The starting design is an 84-residue minibinder that rests helices 1 and 4 against a SulP family sulfate permease from Pseudomonadota.

Target: MISESAVAGFRKGGLSAERSEALALPHWNDEDWTQLFRFTTTRKIAAGDALIRRGEPDRTLYFVLQGGLEVITHSEDGLTMGRAALVGPGSALGELAFFDGGPRSASAWAVDDCQVAAMTPDLYSAFEHSAPSLARELLFALGRILAIRLRKSNKKFGV

Starting binder: SERKERIIRDYRRKFKRYIKGFLKKNKDPNIRKSAKRLARILEVDPREFIRKFKEFVEENPEISEGWQEIFLFHLNKFEFELDQ

Computed backbone of the complex, before any changes:
């Protein structure tokens, strides 16, 4: 069960101006966040361990509660630098496979001890049935993250 | 230049975080001693740090896949940015 302090840490991370990829749901109150996280299971990831491995068929959506994860995509042709992004509290990981059902497009490695909330597709469906308006808002916020990440991937040299 | 000093400052912060996370999990005293020594080199000679730390990662295959990926990617990018 997720703690009140973990929820508060997630929300505080999402309000930071330096985190343009935050899951932006500024009108959600404490009850709304509690409803979302009720449909998740928490996981701890030790520094250096994988949360997500490229190529796996896992479709779980992760909300980062504590710590940071480095998402690394290598250049397949070796002619350009790959891409890395550090994702921290207040954001989400795994949205691409969650949406399109494809294999994981990149690996995510913990750079310090992390805690995440995991939402499988079945848990999302239960959340949607319980709180359809909140589920709709969540999907829009995830779409924003996807759009921001897409724009960053178009930069020369993967930065 | 101020650009290069900013790059070096940013990578010092980044590698301090990574090495701290690495040392929290890795208990091999020789690996820990080497990583701490190399972290000090970053404070005075970033290019020597890059060279020696790549060598350290490559010479120690017991370093987890995740830390190898994190370290080598960012060492190569740090070097690239310094060369610009």
């Amino acid at each position: 069960m997720i703690s009140e302090s973990a929820v508060a840490g997630f929300r505080k991370g999402g309000l930071s101006a330096e985190r343009s990829e935050a899951l932006a749901l500024p009108h959600w109150n404490d009850e709304d966040w509690t409803q979302l996280f009720r449909f998740t299971t928490t996981r701890k990831i030790a520094a250096g361990d994988a949360l997500i491995r490229r190529g796996e068929p896992d479709r779980t959506l992760y909300f980062v509660l504590q710590g940071g994860l480095e998402v690394i995509t290598h250049s397949e042709d070796g002619l350009t630098m790959g891409r890395a992004a550090l994702v921290g509290p207040g954001s989400a990981l795994g949205e691409l496979a969650f949406f399109d059902g494809g294999p994981r497009s990149a690996s995510a490695w913990a750079v310090d001890d992390c805690q995440v909330a995991a939402m499988t597709p079945d848990l999302y469906s239960a959340f949607e049935h319980s709180a359809p308006s909140l589920a709709r808002e969540l999907l829009f916020a995830l779409g924003r993250i996807l759009a921001i990440r897409l724009r960053k991937s178009n930069k020369k040299f993967g930065v | 230049s101020e650009r290069k000093e900013r790059i070096i400052r940013d990578y010092r912060r980044k590698f301090k975080r990574y090495i701290k996370g690495f040392l929290k999990k890795n208990k091999d005293p020789n690996i820990r001693k080497s990583a701490k020594r190399l972290a000090r080199i970053l404070e005075v000679d970033p290019r020597e740090f890059i060279r020696k730390f790549k060598e350290f990662v490559e010479e120690n295959p017991e370093i987890s896949e995740g830390w190898q990926e994190i370290f080598l990617f960012h060492l190569n990018k740090f070097e690239f940015e310094l060369d610009q």

Helix 4 lies across the target's Trp109, Val111 and Ile72, while helix 1 offers positive charges to its Asp49, Asp112 and Asp113. All structures and binding outcomes here are computed, not measured. Each candidate is made from and compared with the template, the best design so far.

Could Gly66→Trp cost the binder some of its grip on the target?

Prediction: Yes, the grip loosens greatly. This helix 4 glycine grazes the target's Gly48 and Trp109. With tryptophan, no reliable bound arrangement emerges, suggesting too little room for a large ring.

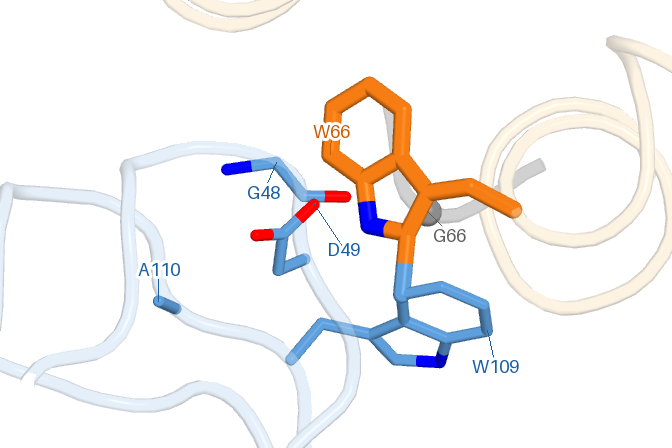
Gly66→Trp near target Gly48 and Trp109, with the old residue gray, the new orange and the target blue. Each close-up shows one of several predicted models, with close polar atoms joined by dashes; the discussion ignores those that don't recur across predictions.

Do Glu65→Asp and Phe73→Arg weaken the interaction?

Prediction: Yes, severely. On helix 4, Glu65 forms a salt bridge with target Arg53, and Phe73 covers the target's Ile72 and Gly82 through Ala84. The candidate cannot be placed with confidence. Shortening the acid or putting charge on a largely nonpolar patch could be responsible.

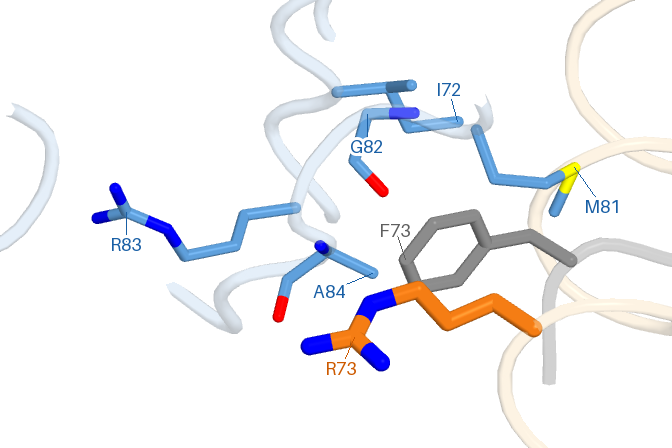
Phe73→Arg beside target Ile72 and Met81 through Ala84.

Good or bad for binding: Glu69→Ile with Ile70→His?

Prediction: Very bad. Both original helix 4 residues lean on target Trp109, and Glu69 hydrogen-bonds to target His74. Isoleucine cannot make that bond, and histidine adds polarity at a greasy contact. Either might explain why the binding position becomes uncertain.

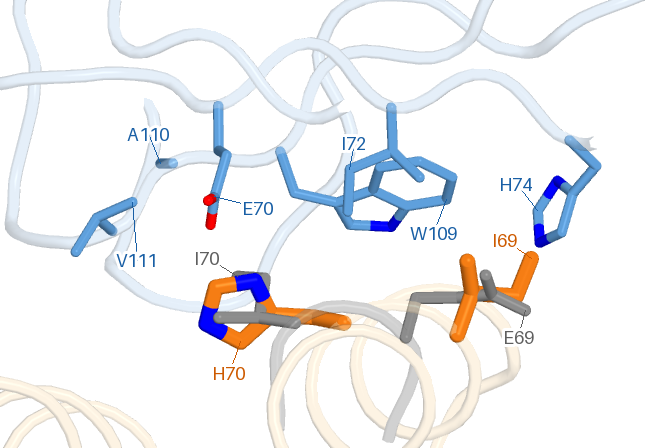
Glu69→Ile and Ile70→His near target His74, Trp109 and Val111.

Could Gly21→Asn loosen the binder's grip?

Prediction: No, the grip tightens. Glycine on helix 1 only brushes the target's Ala47 and Val111. Asparagine hydrogen-bonds to the target's Val111 backbone and Asp112, which probably explains the gain. Binder Lys25 also takes over from Lys24 in pairing with target Asp113. This candidate becomes the template.

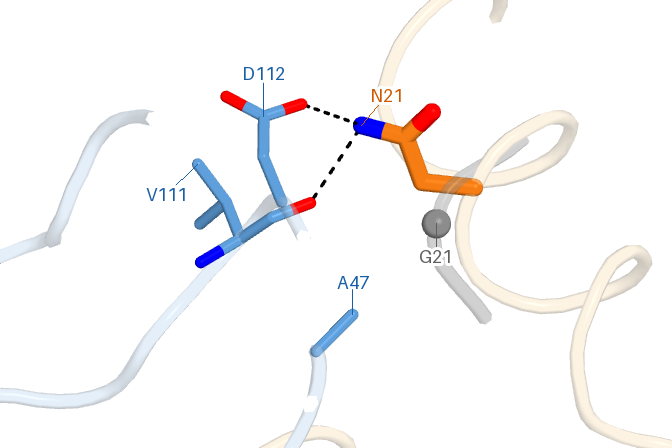
Gly21→Asn beside target Ala47, Val111 and Asp112.

Do Gly66→Met and Phe80→Lys weaken the interaction?

Prediction: Yes, greatly. In this template, Gly66 shares a backbone hydrogen bond with target Gly48, and Phe80, farther along helix 4, rests on target Met81. The candidate finds no convincing fit. Crowding at position 66 would agree with the tryptophan result, though the lysine may contribute.

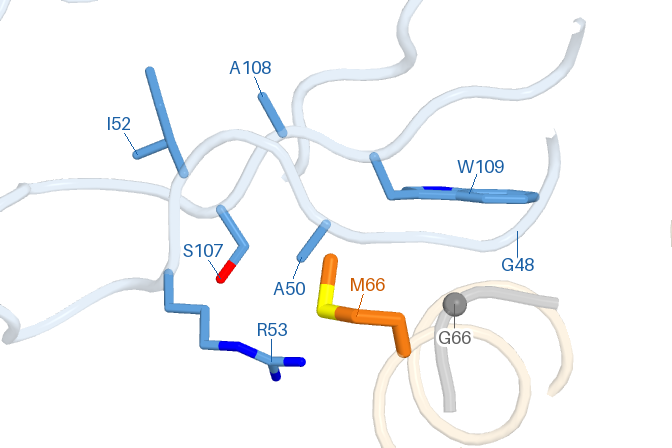
Gly66→Met near target Gly48, Arg53 and Trp109.

Good or bad for binding: Glu65→Leu with Trp67→Gln?

Prediction: Very bad. Leucine cannot keep Glu65's salt bridge to target Arg53, and glutamine lacks the broad ring that Trp67 lays against the target's Ala47, Gly48 and Val111. No dependable complex results, and the two effects cannot be separated.

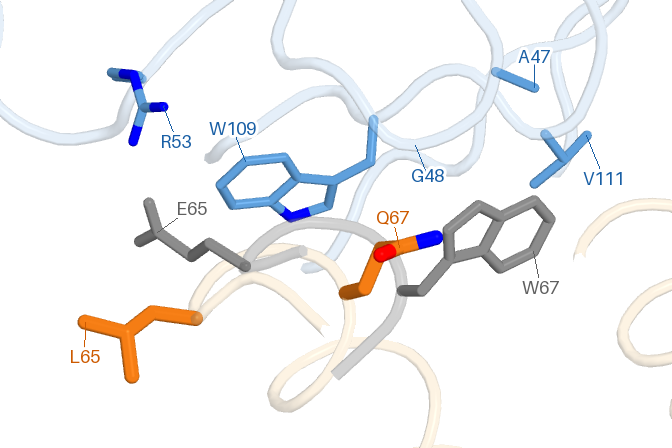
Trp67→Gln and Glu65→Leu, laid onto the template's pose, near target Ala47, Arg53, Trp109 and Val111.

Could Phe73→Val cost the binder some grip?

Prediction: No, it holds more tightly. Valine keeps the contacts with target Ile72, Gly82 and Ala84 while giving up Arg83. A compact nonpolar group may sit more comfortably here, although the contacts alone do not explain the gain. Val73 joins Asn21 in the template.

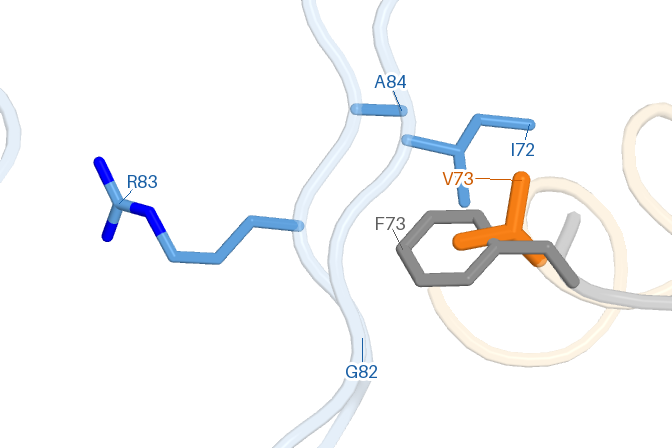
Phe73→Val against target Ile72, Gly82, Arg83 and Ala84.

Do Glu5→Arg and Asn26→Glu weaken the interaction?

Prediction: No, it is essentially unaffected. Position 5 in helix 1 and position 26 in a loop make no lasting target contact before or after, which likely explains the tolerance. Neither mutation is kept.

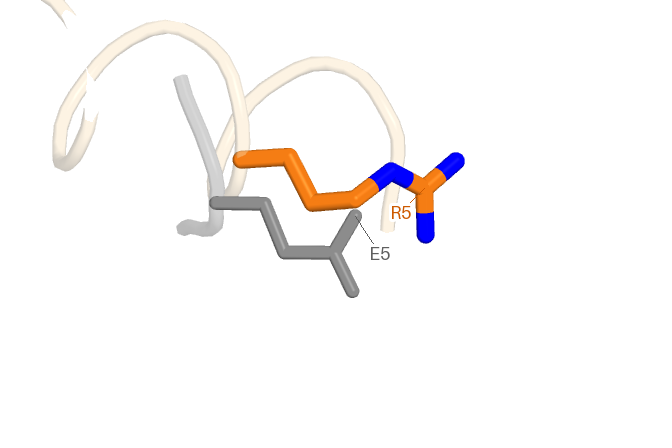
Glu5→Arg, with no target residue close enough to draw.

Good or bad for binding: Ser64→Thr?

Prediction: Bad. Both serine and threonine merely skim target Gly48, so the contacts offer no explanation. Threonine's branched side chain may suit this binder loop less well.

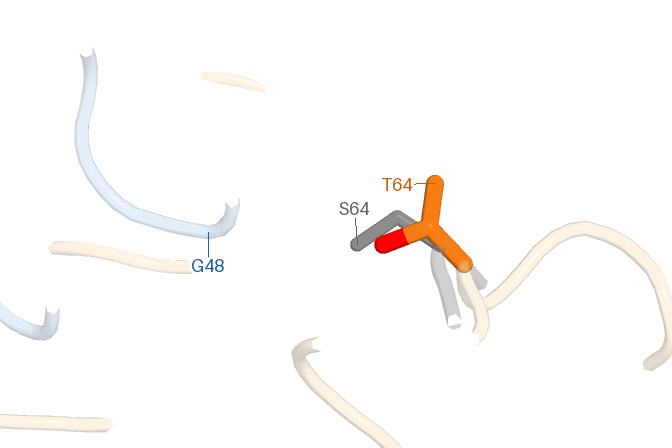
Ser64→Thr near target Gly48.

Could Phe80→Tyr loosen the binder's hold?

Prediction: No, the grip stays about as before. Either ring rests against target Met81, and the added hydroxyl appears to bring nothing useful. The template keeps Phe80.

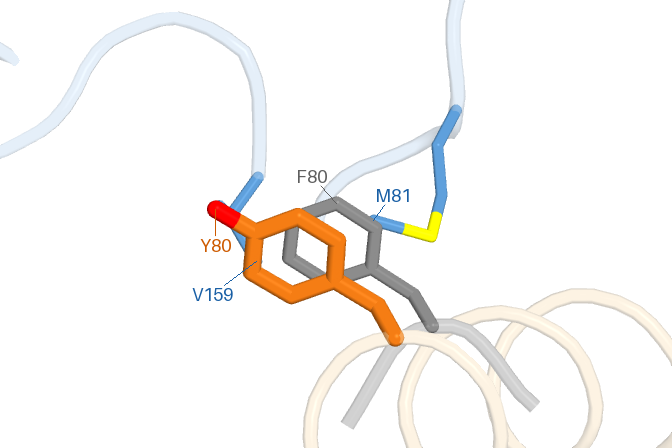
Phe80→Tyr near target Met81 and Val159.

Do Lys77→Val and Phe80→Glu weaken the interaction?

Prediction: No, it is essentially unchanged. Lys77 on helix 4 lies against target Met81, which the shorter valine hardly reaches. Glu80 still contacts that methionine, suggesting that a ring is optional, and binder Val73 picks up target Arg83. The template stays as it is.

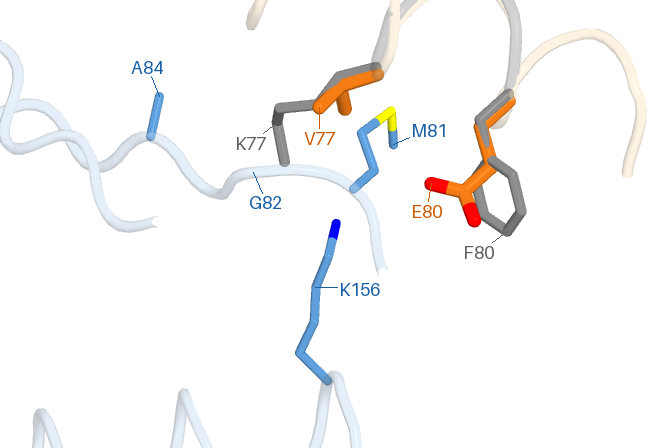
Lys77→Val and Phe80→Glu near target Met81, Gly82, Ala84 and Lys156.

Good or bad for binding: Trp67→Phe with Val73→Phe?

Prediction: Very bad. The smaller ring at 67 loses target Val111, while Phe73 regains target Arg83. Contacts form around the target's Ala47 and Gly48, but binder Arg17 and Asn21 let go of target Asp112, and binder Glu69 loses its bond to target His74. The binder may have shifted. Phenylalanine at 73 already compares poorly with valine, so Phe67 cannot take all the blame.

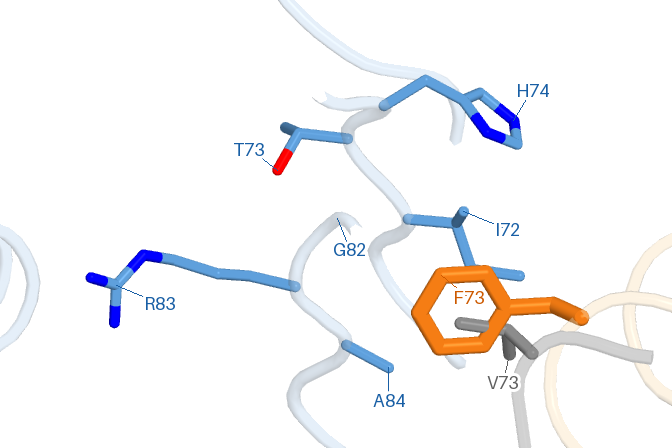
Val73→Phe near target Ile72, His74 and Gly82 through Ala84.

Could Lys77→Glu cost the binder some of its grip?

Prediction: No, the grip is much the same. Glutamate trades contact with target Met81 for a hydrogen bond to the target's Ala84 backbone, and binder Val73 reaches target Arg83. The gains and loss seem to cancel, and the template retains lysine.

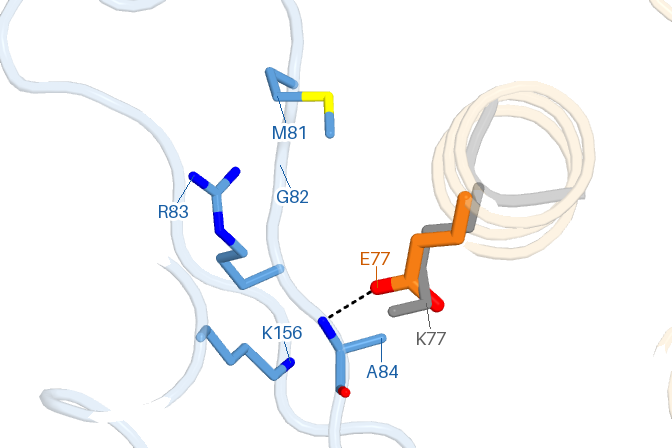
Lys77→Glu near target Met81, Ala84 and Lys156.

Does Ile70→Phe weaken the interaction?

Prediction: Yes, sharply. Binder Ile70 nestles against the target's Trp109 and Val111, whereas phenylalanine leaves the binder without a trustworthy placement. Both are hydrophobic, so shape probably matters, which would also fit the earlier candidate with a histidine ring here.

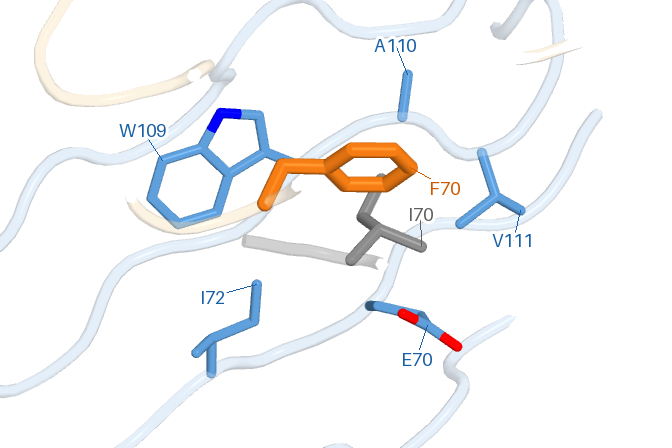
Ile70→Phe among target Glu70, Ile72, Trp109 and Val111.

Good or bad for binding: His74→Asn with Lys77→Glu?

Prediction: Good. The binder's His74, on helix 4, hydrogen-bonds to target Glu70, which asparagine only grazes. Glu77 now lies along the target's Met81, Arg83 and Ala84, bonds to the Ala84 backbone and forms a salt bridge with target Lys156. Binder Ile70 also gains contact with target Glu70. Since Glu77 alone is neutral, the smaller Asn74 may let it settle more closely, though Asn74 is untested by itself. Both mutations enter the template.

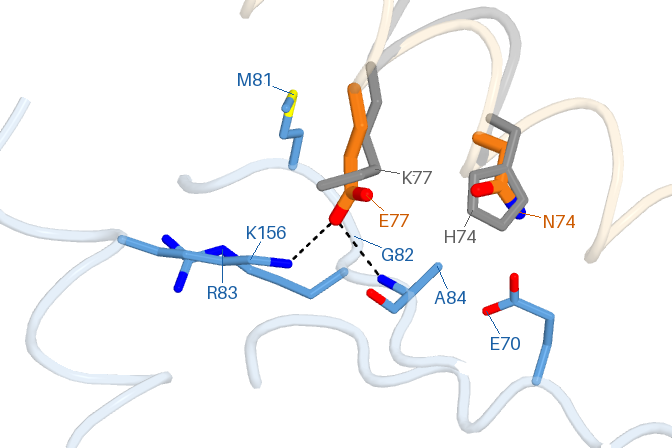
Lys77→Glu and His74→Asn near target Glu70, Met81, Ala84 and Lys156.

Could Asn74→Asp loosen the binder's grip?

Prediction: Yes, the grip loosens. A neutral amide becomes a similarly sized negative group beside target Glu70, making repulsion the likely cause. Binder Ile70 loses contact with that glutamate, and a salt bridge from binder Lys24 to target Asp113 does not appear to compensate. Asn74 stays.

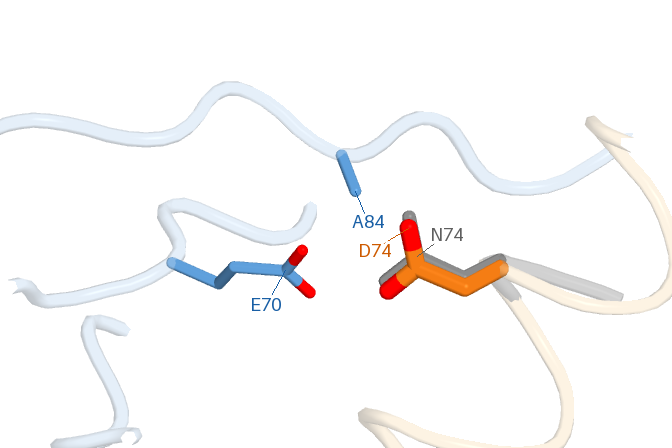
Asn74→Asp beside target Glu70 and Ala84.

Does Ser64→Pro weaken the interaction?

Prediction: No, it is essentially unaffected. Proline gives up the faint contact with target Gly48, suggesting that it matters little and that threonine's penalty has another source, perhaps loop shape. The template keeps serine.

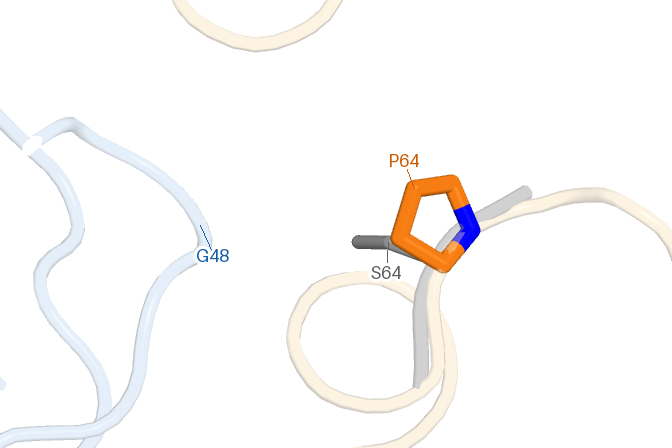
Ser64→Pro near target Gly48.

The best design carries Gly21→Asn, Phe73→Val, His74→Asn and Lys77→Glu. It is predicted to bind far better than the starting design, with a confidently modelled interface.

Final binder: SERKERIIRDYRRKFKRYIKNFLKKNKDPNIRKSAKRLARILEVDPREFIRKFKEFVEENPEISEGWQEIFLVNLNEFEFELDQ

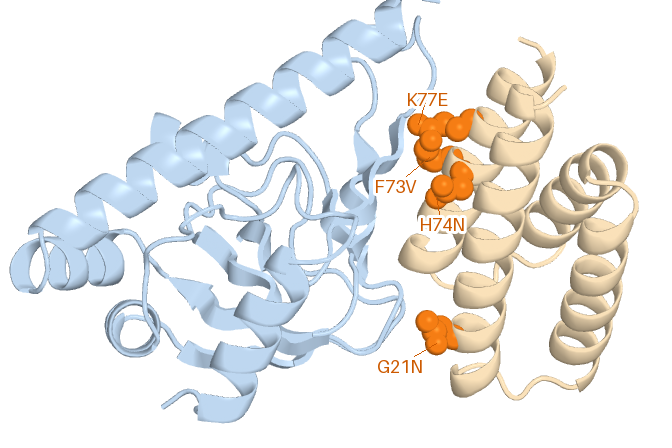
The final complex, with the target pale blue, the binder pale orange and side chains that differ from the start as orange spheres.

Against this target, the predictions favor a closely fitted nonpolar core on helix 4: tiny Gly66 beside target Gly48, broad Trp67 reaching target Val111, Ile70 on target Trp109 and Val111, and compact Val73 over target Ile72 and Ala84. Around that core, they favor binder glutamates at 65, 69 and 77, facing the target's Arg53, His74 and Lys156 respectively, with Glu77 accompanied by a small, neutral Asn74.

On helix 1, the favored design uses Asn21 to hydrogen-bond to the target's Val111 backbone and Asp112, and Tyr18 to bond to target Glu70. Binder Lys14, Arg17 and Lys25 pair with the target's Glu70, Asp112 and Asp113. Binder positions 5, 26 and 80 appear more forgiving.

The predictions argue against bulk at binder position 66, rings at 70, threonine at 64 and negative charge at 74. They also caution against altering Glu65, Trp67 or Glu69, or placing arginine at 73, although that evidence comes only from paired mutations.